Fitting an antibody Fv to ribosomal protein bL17

How can a binder cover exposed hydrophobic side chains while also satisfying the charged and polar groups between them? That was the problem posed by this mostly helical site on bL17, a protein of the bacterial large ribosomal subunit. All structures and binding outcomes here were computed, so experiments might disagree with them.

The target sequence was: MRHKVKRKKLNMQRDHRKALLRNLATSIILFENVKTTSAKAKQVRPIVERLITKAKTKDTVTAIRQIERVVFDDKAGKKLIEVLKDRYKDRPGGYTRIIKLGHRAGDAAEMVQIQLV

The starting antibody Fv was: VH: DVQLQESGPSLVKPSQTLSLTCSVTGDSVTNNFWSWIRKFPGNRLEYMGYVFFEGYTNYNPSLKSRISITRDTSKNQYYLDLNSVTTEDTATYYCANNGLTYWGQGTLVTVSA VL: DIVLTQSPATLSVTPGNSVSLSCRASQSVGLFLHWYQQKSHESPRLLIKYALLLYSGIPSRFSGSGSGTDFTLSINSVETEDFGMYFCQQGYKDPDTFGGGTKLEIK

Predicted complex (target, then binder):
């Protein structure tokens, strides 16, 4: 009966990765400064940048529809629409910054801080 | 489809801790926000709080000194602990996902001596 | 806390007639207001997201309108399955809050 608790990462891999990136994007919007691995930061950066672009360029209802597909929280959606849209109204792009923090002990993963500018 | 089910005692004595479990299927408790809501007699709903990514929590200030929401990712469950209950904590308790789109059945908890 | 005031508290209606339920917020919540239906012995069911957006699987006789502080849930041609409680909820500012509800009952 030993369950084949296979780490069947293949059948869950895409769902886990999408959920991780959505969690991370939501956190970056809410907290504006998040520590993560360099690989995850590079993956989530375009997602966050697109969310801000949608908030800036779409009408409110359309923006909300598209934003809710990514961020999990009303407060993140509100911040995009009411705060970040105005903050970046005169900035054509580049709303995030990645700062190197060095390597994590155990696995030596490169750690970074991803921030809203 | 996401499914949620509450479990725990239906009767708790005043001053004790009310502890409930929400079992989740169809999604992982490491994703999204996972909430507790309660409905008092008289149909008043109160949002109690949530747990989010990496264990971040947010609690209703009216409950902040008494409430704890935790999760166990290996069981895919999350929990409500409410300390020092009184008869005013008698309510139907619901677990729910982000956006409150999926709710558990609700479990009535009576606080009585 | 943001207070949501629902009116009327009870609304008696003959099936086939249309009704409107009101929710007023103590301060602006933008579009971050949602509507739920709860029938006896059931869990709440999401009807309208973000004041205006009909949730998947909800009959088109339900619609939402408003923004800011004044919101309306409309039911065109009420059916017998529509009787129950209706709640609004805001997610704009922590803590999330609910209105006191409107009971929709058969006349």
């Amino acid at each position: 009966m030993r369950h084949k608790v296979k780490r069947k990462k293949l059948n869950m891999q895409r769902d886990h990765r999408k959920a991780l990136l959505r969690n991370l994007a939501t956190s970056i919007i809410l907290f504006e400064n998040v520590k993560t691995t360099s690989a995850k930061a590079k993956q989530v950066r375009p997602i966050v940048e697109r969310l801000i672009t949608k908030a800036k360029t779409k009408d409110t209802v359309t923006a909300i529809r598209q934003i809710e597909r990514v961020v999990f929280d009303d407060k993140a959606g509100k911040k995009l629409i009411e705060v970040l849209k105005d903050r970046y109204k005169d900035r054509p792009g580049g709303y995030t910054r990645i700062i190197k923090l060095g390597h994590r002990a155990g696995d030596a993963a490169e750690m970074v801080q991803i921030q809203l500018v | 489809d996401v499914q949620l089910q509450e479990s725990g005692p239906s009767l708790v004595k005043p001053s004790q801790t009310l502890s409930l479990t929400c079992s989740v299927t169809g999604d992982s408790v490491t994703n999204n926000f996972w909430s507790w809501i309660r409905k008092f007699p008289g149909n008043r709903l109160e949002y109690m709080g949530y747990v989010f990514f990496e264990g971040y929590t947010n609690y209703n200030p009216s409950l902040k000194s008494r409430i704890s929401i935790t999760r166990d990712t290996s069981k895919n469950q999350y929990y409500l602990d409410l300390n020092s209950v009184t008869t005013e904590d008698t309510a139907t308790y619901y677990c729910a996902n982000n956006g409150l789109t999926y709710w558990g059945q609700g479990t009535l908890v009576t606080v009585s001596a | 806390d943001i207070v949501l005031t629902q009116s009327p508290a009870t609304l008696s209606v003959t099936p086939g007639n249309s009704v409107s339920l009101s929710c007023r917020a103590s301060q602006s919540v933008g579009l971050f207001l949602h509507w739920y239906q709860q029938k006896s012995h059931e869990s709440p069911r999401l009807l309208i997201k973000y004041a205006l957006l009909l949730y998947s699987g909800i009959p088109s006789r339900f619609s939402g309108s408003g923004s800011g502080t004044d919101f309306t849930l409309s039911i065109n041609s009420v059916e017998t399955e529509d009787f129950g409680m209706y709640f609004c909820q805001q997610g704009y500012k922590d803590p999330d809050t609910f209105g006191g509800g409107t009971k929709l009952e058969i006349k």

The prefixes H: and L: mark the binder's heavy and light chains, and unprefixed residues belong to the target. Numbering runs sequentially along each chain, following no antibody scheme. Each step was made on the best design so far, called the template, and compared with it.

When step 1 introduced H:F53->Y + H:N98->L + L:F32->V, predicted binding was greatly weakened. In the template, H:F53 lay against N23, H:N98 hydrogen-bonded to the F72 backbone, and L:F32 covered D74, G77 and K78. The variant could not be placed reliably on the target, so its contacts were unknown and no single mutation could be blamed.

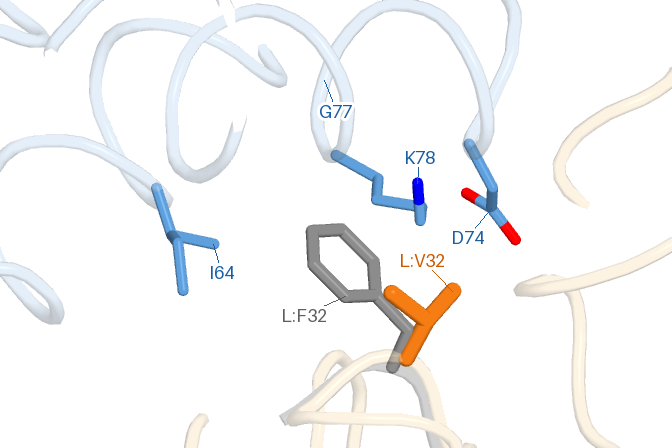
L:F32->V is shown beside I64, D74, G77 and K78, with the old side chain gray, the new one orange and target residues blue. Only one of the repeated predictions is pictured each time, with dashes for its possible hydrogen bonds; only those that persist from model to model count as bonds in the text.

Step 2 made H:N31->W + H:Y56->F, and the prediction was improved binding. In CDR-H1, the asparagine had touched only A19, whereas tryptophan spread over H16, A19, L20 and N23. In CDR-H2, H:F56 lost the tyrosine's steady contact with F31. A broad ring covering a helix face was the likelier source of the gain, although the mutations were not separated. Both entered the template.

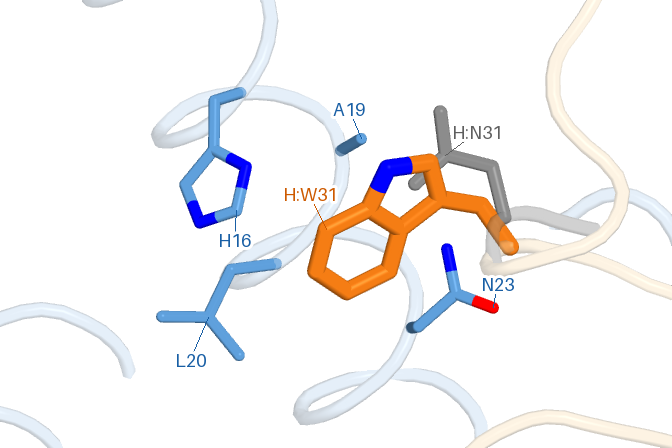
H:N31->W is shown with H16, A19, L20 and N23.

The step 3 binder, with H:N32->Y + L:F32->N + L:D94->Y, was expected to bind far less avidly than the template. The mutations removed an amide hydrogen-bonded to N23, a ring lying on D74, G77 and K78, and a carboxylate paired with K75. No dependable pose emerged to show which loss mattered.

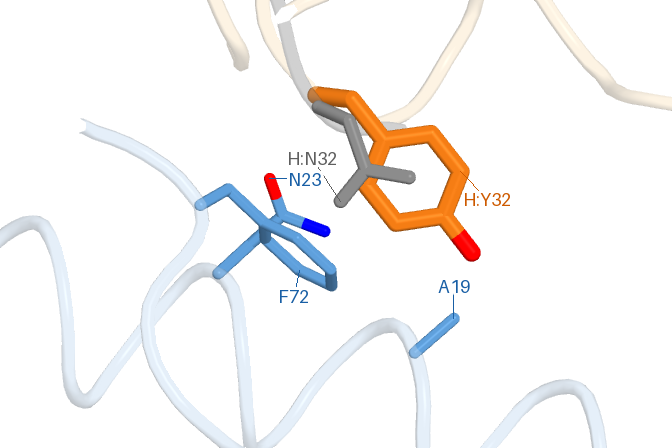
H:N32->Y is shown with A19, N23 and F72.

In step 4, modelled binding by the L:G30->K + L:L31->M variant trailed far behind the template's. Both CDR-L1 residues gained contacts: lysine formed a salt bridge with E82, which glycine had only grazed, and methionine reached V61 as well as I64. Elsewhere, H:N32 lost a hydrogen bond to N23. The contacts did not readily explain so large a drop.

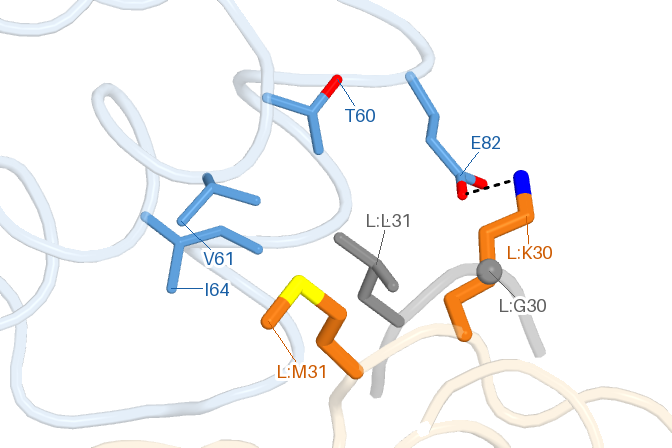
L:L31->M and L:G30->K are shown with T60, V61, I64 and E82.

Against the template, step 5's H:N32->R + H:F33->W + L:G91->M was computed to be much worse. Arginine stayed on F72 but gave up the asparagine's hydrogen bonds to N23, and tryptophan exchanged T26 for L30. In CDR-L3, methionine touched D74 but lost the glycine's backbone hydrogen bond to K75. The added bulk may have displaced polar groups that needed a close approach.

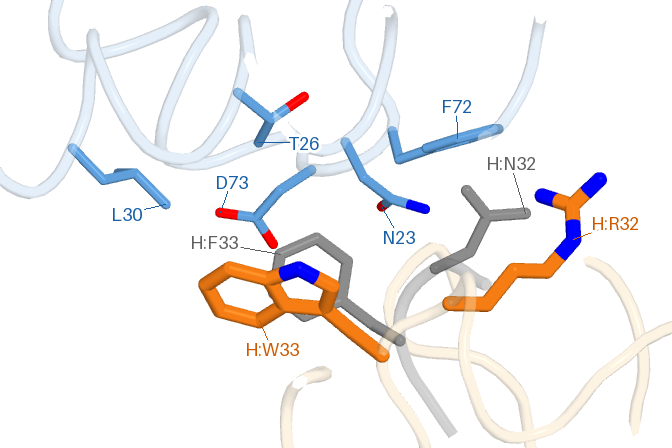
H:F33->W and H:N32->R are shown with N23, T26, L30, F72 and D73.

When step 6 introduced H:F33->G + H:F53->W + L:Y50->L, predicted binding fell sharply. Glycine left nothing to replace the ring's contacts with T26 and D73. H:W53 retained the template's packing on L20, N23 and L24 and added a hydrogen bond to S27, while L:L50 still met I64 and E68. That made the missing H:F33 ring a plausible, unproven cause.

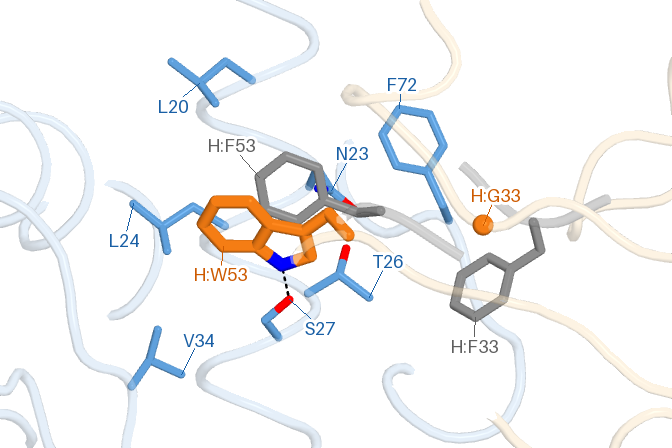
H:F53->W and H:F33->G are shown with L20, N23, L24, T26, S27, V34 and F72.

The step 7 binder, with H:N32->Y + L:F32->Y, was expected to bind less avidly than the template. The light-chain tyrosine kept the old contacts, reached I64 and hydrogen-bonded to the backbone of G77 and K78. The heavy-chain tyrosine remained on F72 but no longer bonded to N23. That loss may have outweighed any light-chain benefit.

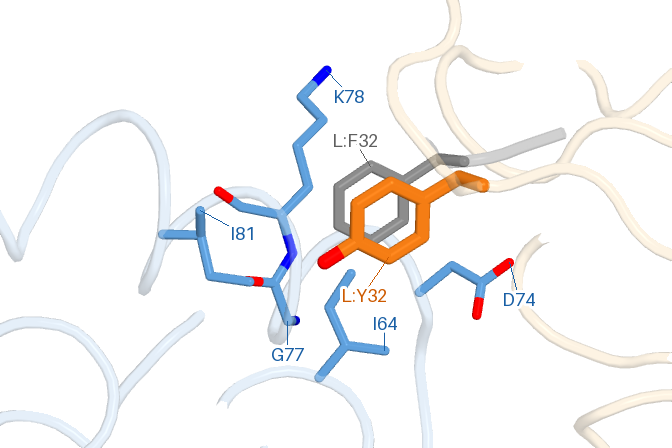
L:F32->Y is shown with I64, D74, G77, K78 and I81.

In step 8, modelled binding by the H:F52->L + H:F53->T + H:G99->D variant fell far short of the template's. In CDR-H2, leucine met F31 instead of T26, and threonine only brushed the helix that H:F53 had covered. In CDR-H3, aspartate merely skimmed F72, as glycine had. H:N32 also lost its bonds to N23. Thinner packing and a charge without a target partner could both have contributed.

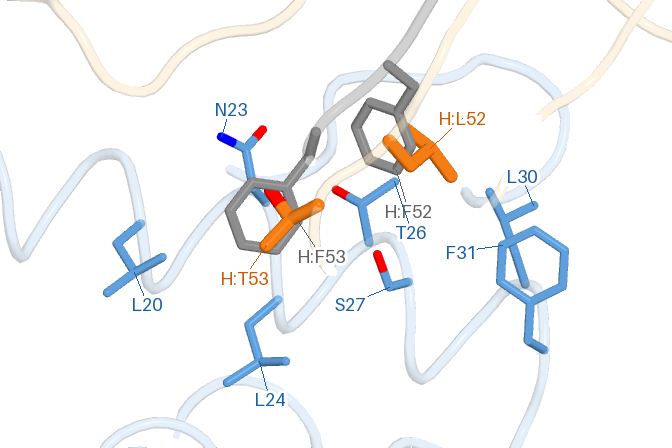
H:F53->T and H:F52->L are shown with L20, N23, L24, T26, S27, L30 and F31.

Step 9's H:F53->Y + L:L31->N + L:G91->Q came out much worse than the template in the prediction. It added a hydroxyl to a ring facing L20, N23 and L24, made a hydrophobic partner of I64 polar, and enlarged the glycine bonded to K75. The resulting complex was too uncertain for new contacts to be assigned.

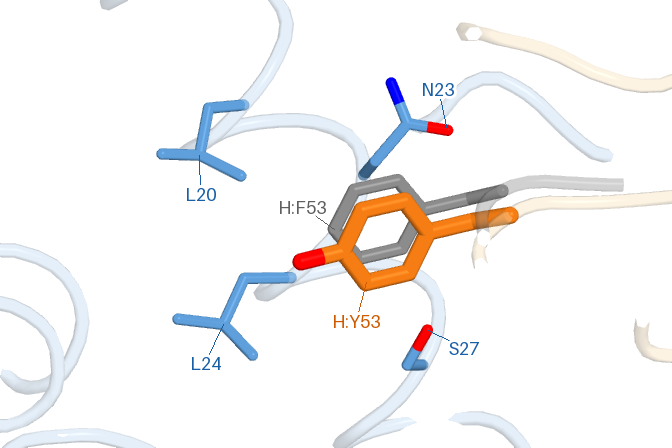
H:F53->Y is shown with L20, N23, L24 and S27.

When step 10 introduced H:N98->T + L:D94->P, predicted binding was greatly weakened. Threonine in CDR-H3 scarcely reached F72, on which asparagine had rested. Proline in CDR-L3 still touched K75 but, being uncharged, could not keep the salt bridge. H:N32 again lost its bonds to N23, so the cost may have been spread over several polar interactions.

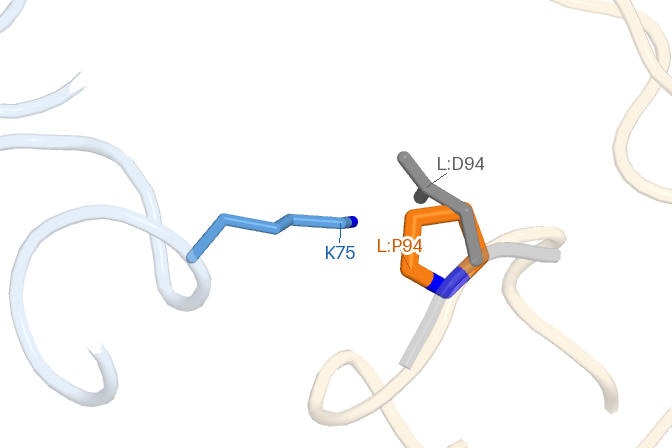
L:D94->P is shown with K75.

Step 11 made H:F33->M + H:F52->S + L:G91->R, and the prediction was weaker binding. Methionine lay on F72 in place of T26 and D73, and serine made no lasting contact, so both rings that had covered T26 were gone. Arginine kept the backbone bond to K75 and touched D74. Uncovering T26, along with losing the bonds from H:N32 to N23, offered a possible explanation.

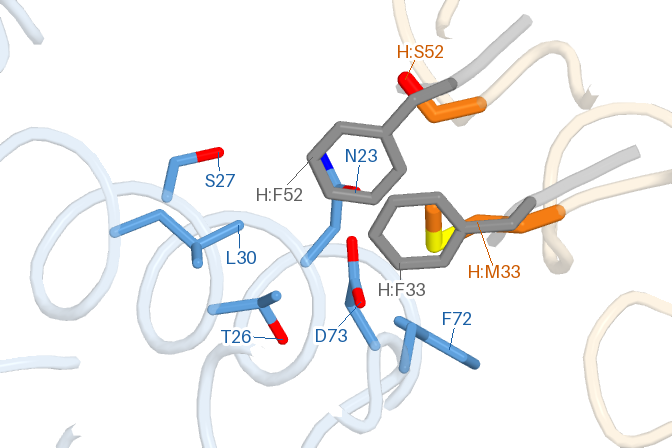
H:F33->M and H:F52->S are shown with N23, T26, S27, L30, F72 and D73.

In step 12, modelled binding by the H:W31->Y + H:F53->V + H:G99->K variant surpassed the template's. Tyrosine covered the same residues as tryptophan, while valine surrendered most of the phenylalanine's packing. Where glycine had hardly met the target, lysine lay along F72, formed a salt bridge with E68 and hydrogen-bonded to the backbone of E68 and V71.

Lysine's hydrocarbon stem and charged tip seemed well matched to an aromatic ring beside a cluster of oxygens, despite the like charge of nearby R22. It probably drove the gain, though it was never tested alone. All three mutations entered the template.

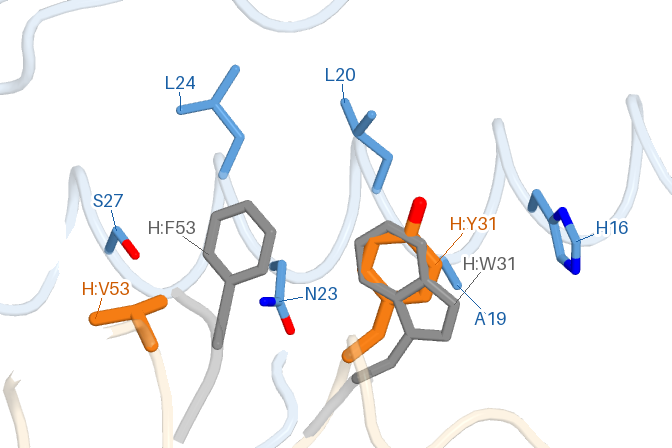
H:W31->Y and H:F53->V are shown with H16, A19, L20, N23, L24 and S27.

The step 13 binder, with H:N32->Y + L:H34->A, was expected to bind far less avidly than the new template. This time tyrosine preserved both the backbone bond to N23 and the contact with F72. Alanine in CDR-L1 lost the histidine's hydrogen bond to D74, and L:F32 slipped off I64 and D74. Depriving that carboxylate of a partner may have been costly.

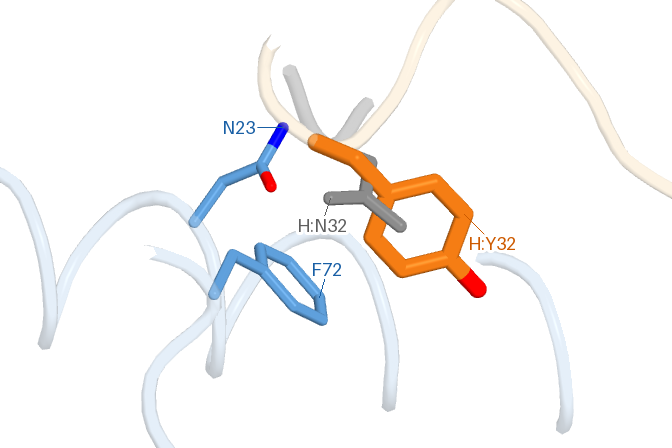
H:N32->Y is shown with N23 and F72.

In step 14, computed binding by the H:F33->Y + L:L31->I variant lagged far behind the template's. Tyrosine gained a hydrogen bond to D73 but lost packing on T26 and F72. Isoleucine kept I64 and added T60, while L:Y50 lost its packing on D74. Satisfying the new hydroxyl may have drawn the ring away from a better position.

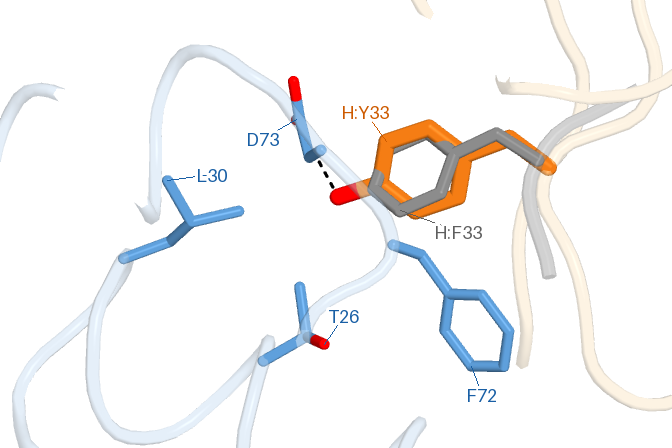
H:F33->Y is shown with T26, L30, F72 and D73.

Step 15's H:Y31->F + L:K93->E was predicted to be about equivalent to the template, which was retained. Phenylalanine covered H16, A19, L20 and N23 just as tyrosine had, suggesting that the hydroxyl was dispensable. The CDR-L3 residue only grazed K75 before and after, which may be why reversing its charge had little apparent effect.

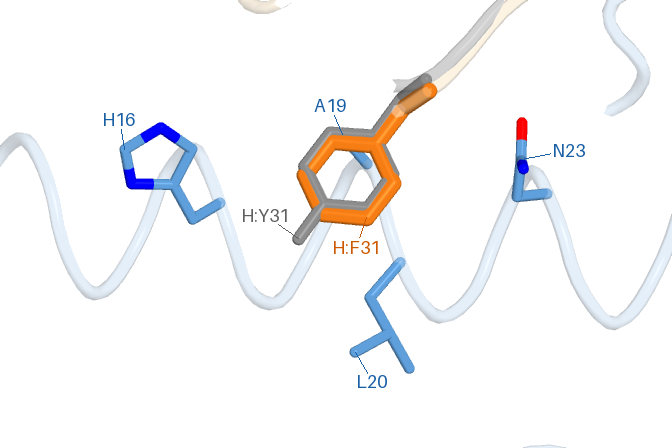
H:Y31->F is shown with H16, A19, L20 and N23.

When step 16 introduced H:Y31->S + L:Y92->N + L:K93->Q, predicted binding weakened. Serine made only glancing contact with the helix that the ring had covered. In CDR-L3, asparagine held on to K78 but lost the tyrosine's packing and hydrogen bond with E82, while glutamine remained peripheral. Either missing tyrosine could have accounted for the decline.

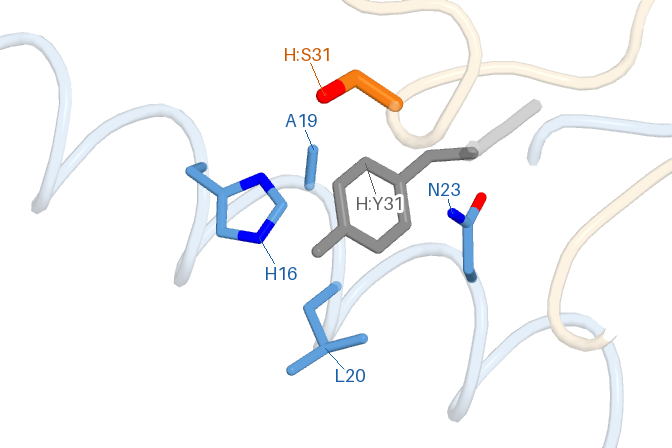
H:Y31->S is shown with H16, A19, L20 and N23.

Step 17 made H:Y31->V + H:N32->K + L:L53->I, and the computed result was weaker binding. Valine retained H16, A19 and L20 but met N23 through a backbone hydrogen bond instead of packing. Lysine kept F72 and lost the backbone bond to N23, while isoleucine in CDR-L2 rested on R65 as leucine had. H:F33 also left D73 and H:F52 left T26, suggesting a disturbed heavy-chain fit.

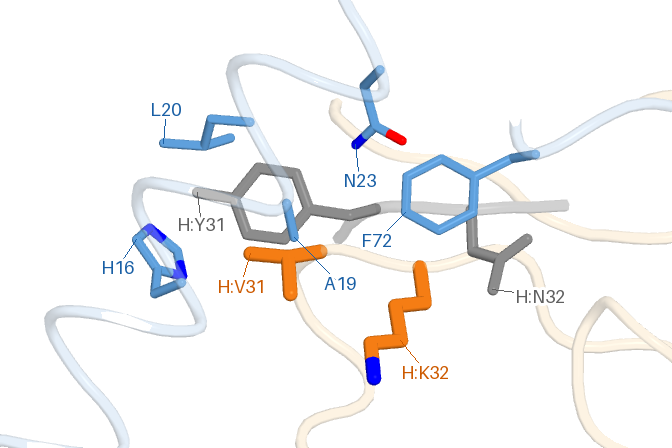
H:Y31->V and H:N32->K are shown with H16, A19, L20, N23 and F72.

The step 18 binder, with H:Y31->M + H:N32->E, was expected to bind less avidly than the template. Methionine packed toward D15, H16 and A19, leaving L20 and holding N23 by a backbone bond. Glutamate stayed on F72 without the asparagine's bond to N23, and H:F52 again left T26. A flexible chain and a charge apparently fitted less well than a ring and a small amide.

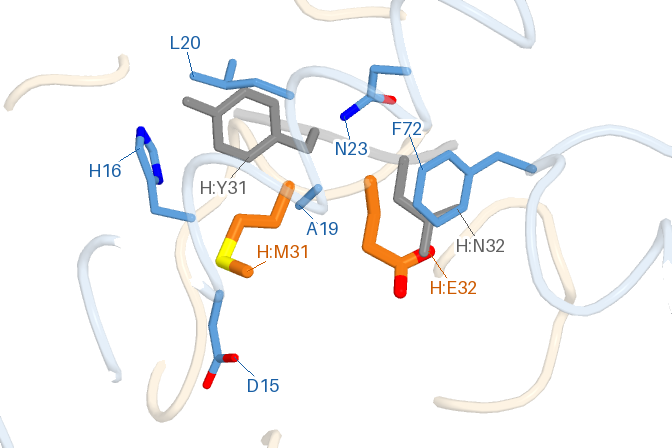
H:Y31->M and H:N32->E are shown with D15, H16, A19, L20, N23 and F72.

The best design overall was the one from step 12, which carried H:N31->Y + H:F53->V + H:Y56->F + H:G99->K relative to the start. It was predicted to bind far better than the starting Fv, through a confidently modelled interface in which H:F56 did rest against F31.

Its sequence was: VH: DVQLQESGPSLVKPSQTLSLTCSVTGDSVTYNFWSWIRKFPGNRLEYMGYVFVEGFTNYNPSLKSRISITRDTSKNQYYLDLNSVTTEDTATYYCANNKLTYWGQGTLVTVSA VL: DIVLTQSPATLSVTPGNSVSLSCRASQSVGLFLHWYQQKSHESPRLLIKYALLLYSGIPSRFSGSGSGTDFTLSINSVETEDFGMYFCQQGYKDPDTFGGGTKLEIK

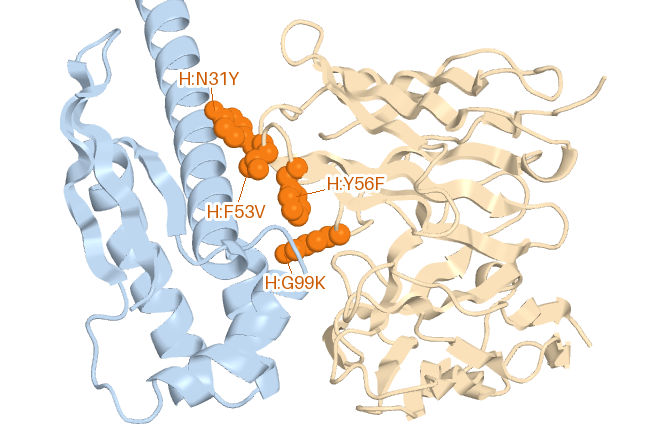
The final complex is shown with the target pale blue, the binder pale orange and the side chains that differ from the start as orange spheres.

On the heavy chain, the predictions favored an aromatic ring at H:31 to cover H16, A19, L20 and N23, with tyrosine, phenylalanine and tryptophan all serving. They favored lysine at H:99 to reach E68, V71 and F72, phenylalanines at H:33 and H:52 around T26, and small amides at H:32 and H:98 to bond with N23 and the loop holding F72 and D73. A ring at H:53 was dispensable, at least alongside H:K99.

On the light chain, the favored designs kept the original residues. L:L31, L:F32 and L:Y50 supplied packing around I64, while L:H34 and L:Y50 hydrogen-bonded to D74. L:K49 paired with E68, and L:Y92 spanned K78 and E82. The L:G91 backbone and the carboxylates of L:D94 and L:D96 held K75.

The predictions disfavored variants that enlarged H:N32 or L:G91, replaced H:F33, shrank H:F52, or removed polar partners of D74, K75 or E82, although these mutations always came with others. A new hydrogen bond or salt bridge was no guarantee of improvement. The favored designs extended their coverage of the target while keeping most of the existing polar network intact.